A nanobody against a thioredoxin-like protein from Tenacibaculum

The target is a thioredoxin-like fold domain-containing protein from Tenacibaculum, and the sequence used may be just one domain of it. The site combines a helical surface with neighboring strands and loops, offering hydrophobic side chains among charged and polar ones.

Target sequence: MKRLLFLFLLLTSCGVFHPTKFNDLSLNEKLLNEKRESIKFSEALKEDKNQKKTLIHLYASYCPFSQKSIKDVAKLQSESDNFNYVSLSVDHSYHDWKRELKNIPIKGKHFYLSSKGKGAIGSFLNLKKVPRFLILDEEDEI

Starting binder, a 114-residue nanobody: QVQLVETGGGLVQPGGSLRLSCTASGFTGSPFFMTWYRQAPGKQRELVAVIFNFDGSTNYTDSVRGRFTISRDNTKNMVYLQMNSLKPEDTAVYYCNVTGTESWGQGTQVTVSS

Numbering runs sequentially along each chain, with no antibody scheme. All structures and binding changes here are computed predictions, not observations.

If I had to sum up the predicted effect of changing binder Phe52 to Arg, it'd be much worse than the starting design, our current lead. This CDR2 ring lies against the target's Leu55, Leu76, Phe83 and Ile135, while the Arg variant has no reliable pose. Burying a charge in so greasy a patch is probably costly.

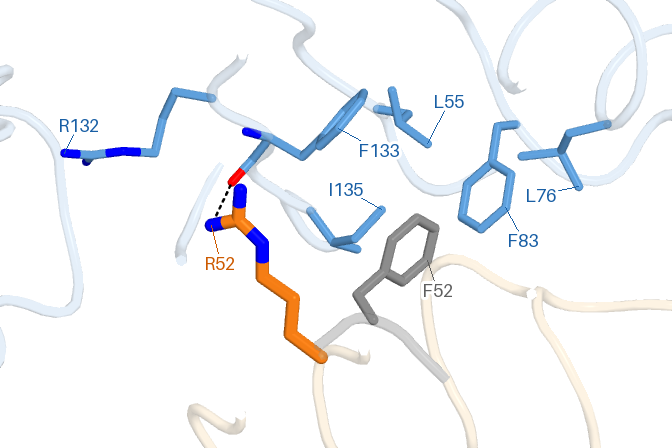
Phe52 to Arg near target Leu55, Leu76, Phe83 and Ile135, with the old side chain gray, the new one orange and target residues blue. Each close-up shows one of several predicted models, with close polar atoms joined by dashes; the text counts only contacts that most of the models share.

If Phe52 to Ser is tested, it should come out behind the current lead. Again the binder cannot be placed with confidence. Serine carries no charge, but is presumably too small and polar to cover the hydrophobic patch.

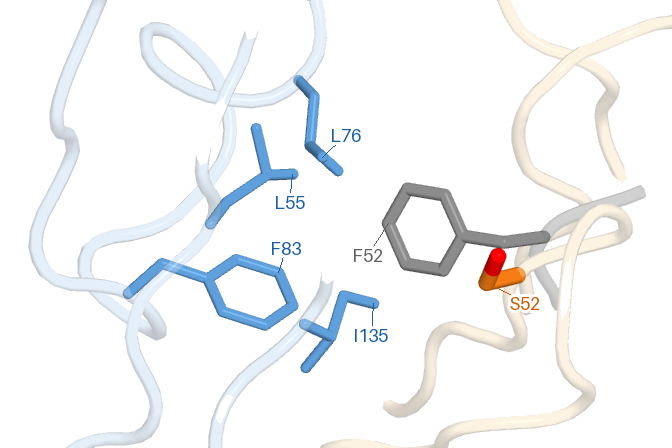
Phe52 to Ser, with target Leu55, Leu76, Phe83 and Ile135.

After Gly100 to Pro in CDR3, the binder is predicted to hold the target more loosely than the current lead does. The glycine backbone hydrogen-bonds to target Asp72. Proline lacks an amide hydrogen and restricts the loop, either of which could matter, though there is no dependable pose to check.

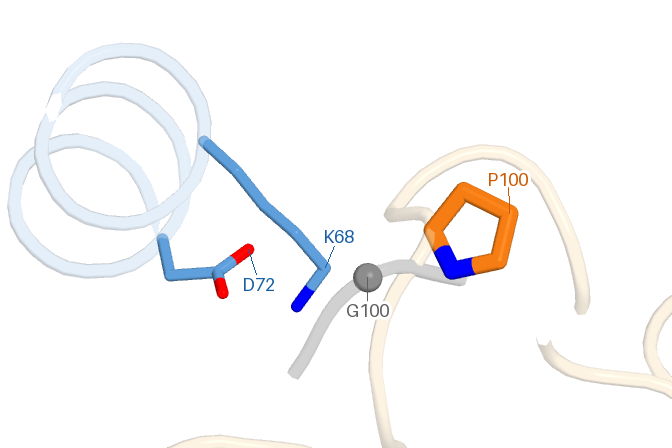
Gly100 to Pro, with target Lys68 and Asp72.

In the Phe33 to Tyr variant, the binder's predicted hold is much stronger, and this becomes the current lead. The CDR1 phenylalanine rests on the target's helical Asp72 and Leu76. Tyrosine keeps the Leu76 packing and hydrogen-bonds to the backbone of both residues, so its hydroxyl is the likely source of the gain.

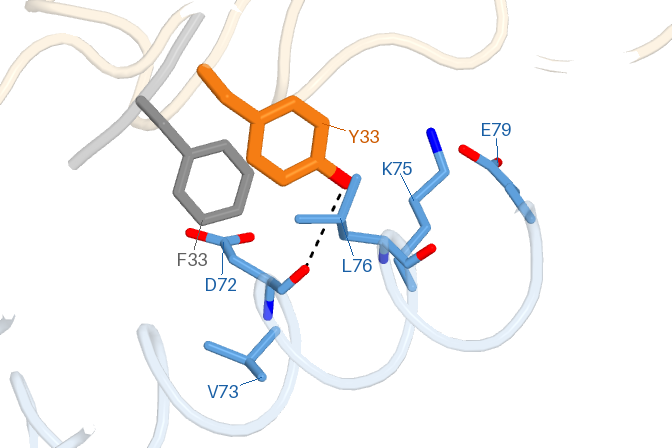
Phe33 to Tyr, with target Asp72, Val73, Lys75, Leu76 and Glu79.

My verdict on Tyr33 to Asp with Phe54 to Trp is a much worse prediction, with no trustworthy pose. Aspartate removes the ring from target Leu76 and could bring a negative charge close to Asp72. Tryptophan enlarges a CDR2 side chain that lay against target Phe133 and Ile135. Either might be responsible.

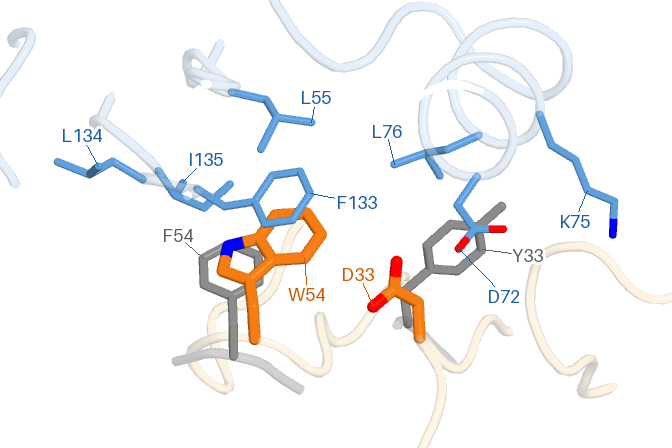
Tyr33 to Asp and Phe54 to Trp, laid onto the earlier design's pose, with target Asp72, Leu76, Phe133 and Ile135.

Tested together, Phe54 to Lys and Ser57 to Thr should fall far behind the current lead. The old side chains both touch target Ile135, with Phe54 also on Phe133, and the variant's placement is uncertain. A charge beside these hydrophobic strand residues may be unwelcome, as may a branched side chain at 57.

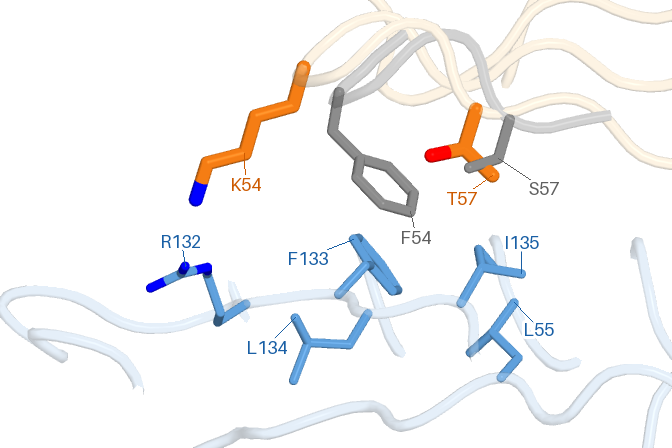
Phe54 to Lys and Ser57 to Thr, with target Arg132, Phe133, Leu134 and Ile135.

After Phe52 to Trp and Ser57 to Lys, the binder is expected to hold on far more loosely, and no convincing pose emerges. Tryptophan may be too large for the space among target Leu76, Phe83 and Ile135, and lysine puts a long, charged chain where serine met Ile135. Their effects cannot be separated.

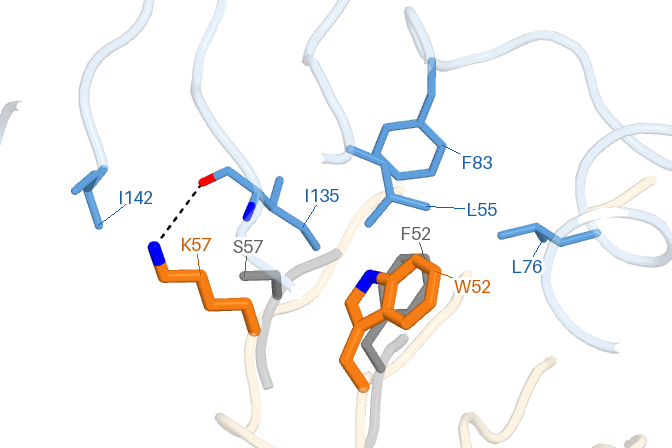
Phe52 to Trp and Ser57 to Lys, with target Leu55, Leu76, Phe83 and Ile135.

With Ser57 to Gly and Thr58 to Asn, the modelled hold is stronger, and both changes join the current lead. Glycine only grazes target Ile135, where serine packed. Asn58 keeps the backbone hydrogen bond to target Lys53 and adds one through its side chain. Binder Val50 also gains contact with target Leu76, and Phe52 with target Leu55. The new bond could help, or glycine could let CDR2 settle more closely.

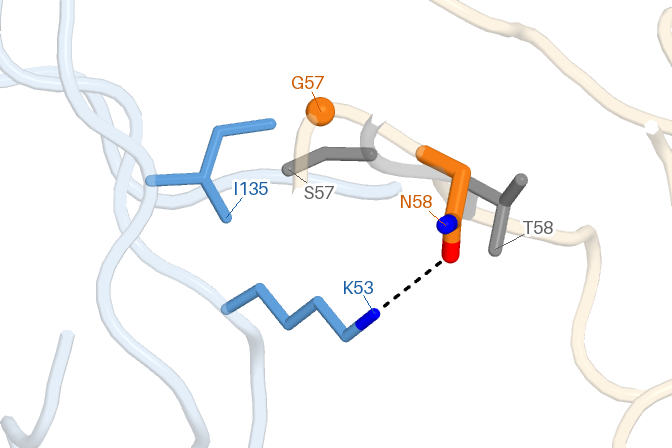
Ser57 to Gly and Thr58 to Asn, with target Lys53 and Ile135.

In a word, Tyr33 to Phe with Asp55 to Gly is predicted to be better, and the current lead takes both. Phe33 gives up the hydrogen bond to the target's Asp72 backbone but packs against Asp72, Val73 and Leu76. In CDR2, Asp55 had no consistent contact, and glycine just brushes target Leu134. Binder Phe32 shifts from target Asp72 onto Phe65, Lys68 and Ser69, while Val50 loses target Leu76 and Phe54 loses target Phe133. Since tyrosine alone helped earlier, I suspect that removing the aspartate or loosening CDR2 matters here, but the pair does not establish that.

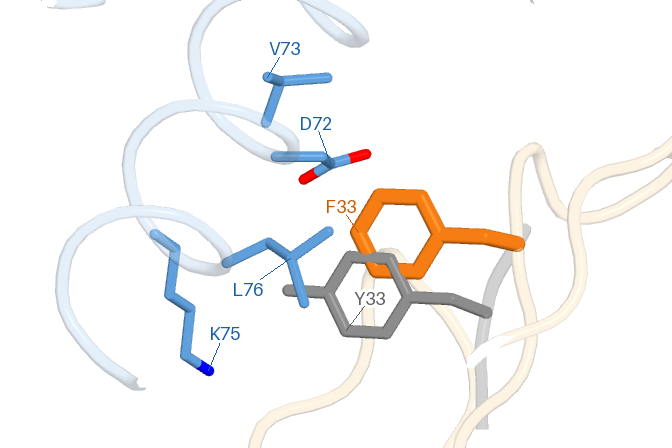
Tyr33 to Phe, with target Asp72, Val73, Lys75 and Leu76.

If Asn58 to Tyr and Asn59 to Arg are tested, they should finish far behind the current lead. Tyr58 loses the backbone hydrogen bond to target Lys53 and scarcely reaches Ile135. Arg59 retains the asparagine's packing on target Lys53 and Phe83 and its bond to the Asn82 backbone, but brings a positive charge beside the lysine. Binder Phe52 also leaves target Leu76, suggesting a displaced loop.

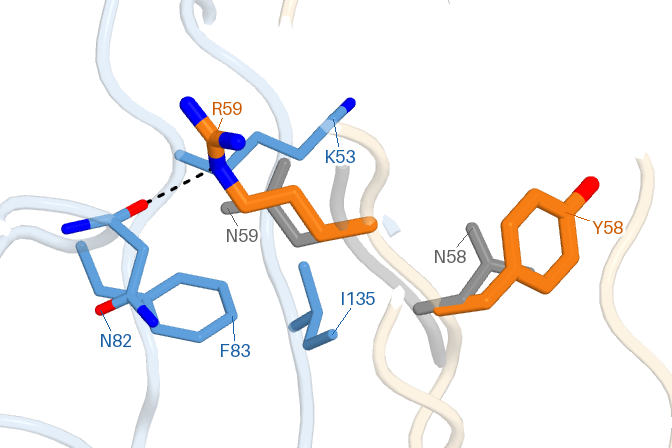
Asn58 to Tyr and Asn59 to Arg, with target Lys53, Asn82, Phe83 and Ile135.

After Gly56 to Phe and Asn59 to Met, the predicted grip is far looser. Gly56 makes a backbone-to-backbone hydrogen bond with target Ile135, whereas phenylalanine merely skims that strand. Met59 extends its packing to target Leu55 and Ile135 but loses the bond to Asn82. Binder Val50 trades target Phe83 for Leu76, and framework Arg65 moves from near target Lys53 into a salt bridge with Glu138. These gains apparently cannot repay the lost hydrogen bonds.

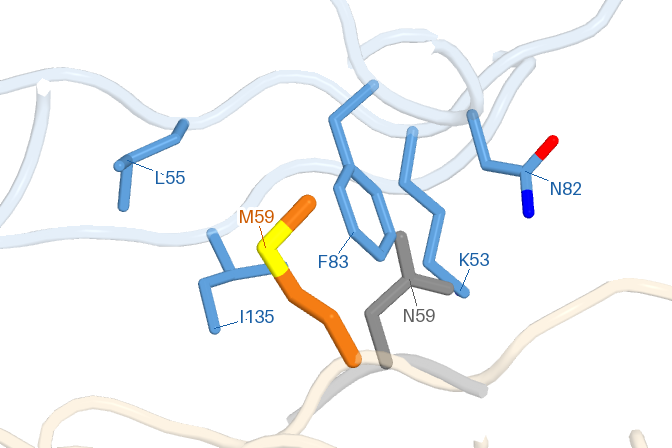
Asn59 to Met, with target Lys53, Leu55, Asn82, Phe83 and Ile135.

In the variant with Thr35 to Ser and Asn58 to Leu, the computed hold is much weaker. CDR1's Thr35 only brushed target Leu76, and serine makes no lasting contact. Leu58 touches target Lys53 and Ile135 lightly, without the backbone bond to Lys53, and binder Phe52 again leaves Leu76. The resemblance to the Tyr58 variant suggests that position 58 helps set the loop's shape.

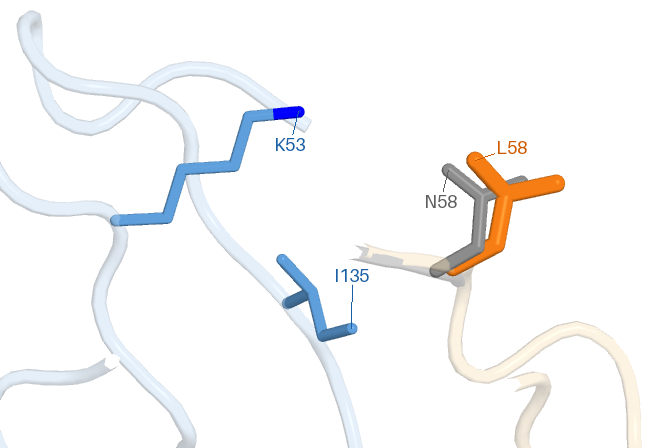
Asn58 to Leu, with target Lys53 and Ile135.

I'd sum up the prediction for Phe54 to Ser with Gly57 to Tyr as worse. Phe54 by now only grazes target Arg132, and serine has no stable partner. Tyr57 packs against target Leu134, Ile135 and Ile142, far more than glycine did. However, binder Gly56 loses its bond to Ile135, Phe52 leaves target Leu76, and Phe32 leaves target Phe65. The new ring may gain its contacts by pushing the loop out of position.

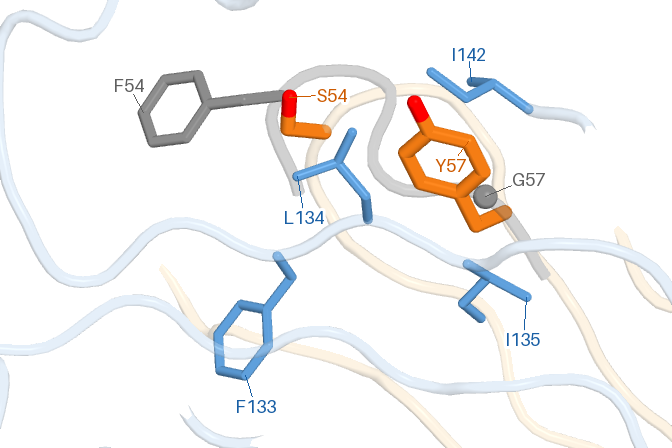
Phe54 to Ser and Gly57 to Tyr, with target Phe133, Leu134, Ile135 and Ile142.

Put to the test, Phe52 to Leu with Asn59 to Phe should trail the current lead. Leucine lies along target Phe133, Leu134 and Ile135 but misses Leu55, Leu76 and Phe83, which the ring reached. Phe59 packs on target Lys53, Asn82 and Phe83 without the hydrogen bond to Asn82, and binder Asn58 loses its bond to Lys53. New contacts from binder Phe33 to target Phe133, Leu47 to Asn82 and Gly100 to Asp72 seem not to compensate.

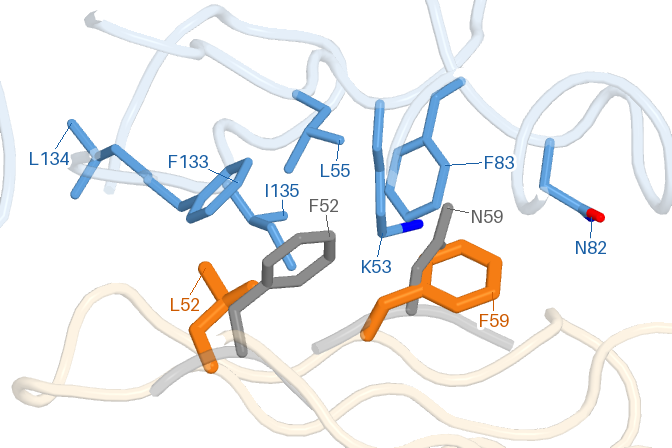
Phe52 to Leu and Asn59 to Phe, with target Lys53, Leu55, Asn82, Phe83 and Ile135.

After Phe33 to Tyr and Gly56 to Ala, the binder is predicted to hold about as tightly as the current lead, which stays in place. Tyr33 regains the bond to the target's Asp72 backbone but gives up Val73. Ala56 preserves the backbone bond to target Ile135 and adds packing on Phe133. Binder Phe32 picks up target Asp72, and Val50 picks up Leu76. The changes may each be neutral here, or may cancel.

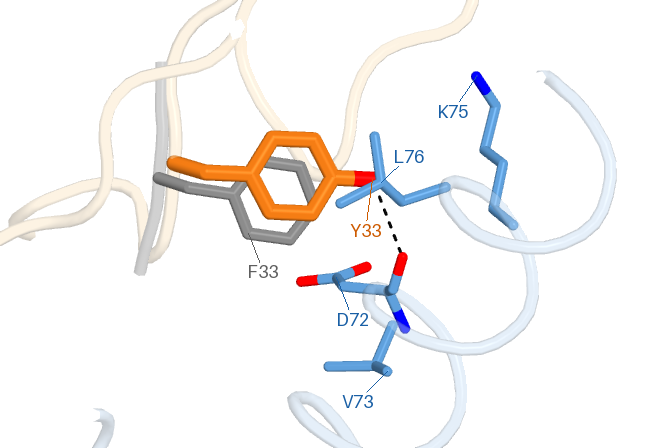
Phe33 to Tyr, with target Asp72, Val73, Lys75 and Leu76.

The best design overall carries Asp55 to Gly, Ser57 to Gly and Thr58 to Asn, with position 33 back at Phe. It has a confidently modelled interface and is predicted to bind much better than the start.

Final sequence: QVQLVETGGGLVQPGGSLRLSCTASGFTGSPFFMTWYRQAPGKQRELVAVIFNFGGGNNYTDSVRGRFTISRDNTKNMVYLQMNSLKPEDTAVYYCNVTGTESWGQGTQVTVSS

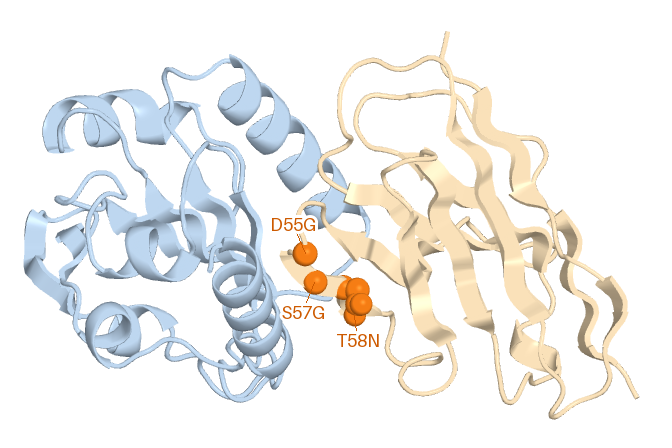
The final complex, with the target pale blue, the binder pale orange and side chains that differ from the start as orange spheres.

The predictions favor an aromatic core: binder Phe52 on target Leu55, Leu76, Phe83, Phe133 and Ile135, Phe or Tyr at 33 on target Asp72 and Leu76, and Phe32 between the target's helix and Pro131 and Phe133. Around it, framework Tyr37 hydrogen-bonds to target Glu79, Leu47 and Val50 add packing, and Thr99 meets target Asp72, though none of these supporting positions was varied.

In CDR2, the predictions favor small residues at 55 to 57, with Gly or Ala at 56 bonding to the target's Ile135 backbone, and asparagines at 58 and 59 bonding to target Lys53 and Asn82. They argue against Arg or Ser at 52 and Pro at 100. Less certainly, since those changes came in pairs, they also disfavor other replacements at 52, Asp at 33 and bulkier side chains at 56 to 59, where extra packing tends to come with the loss of hydrogen bonds that anchor the loop.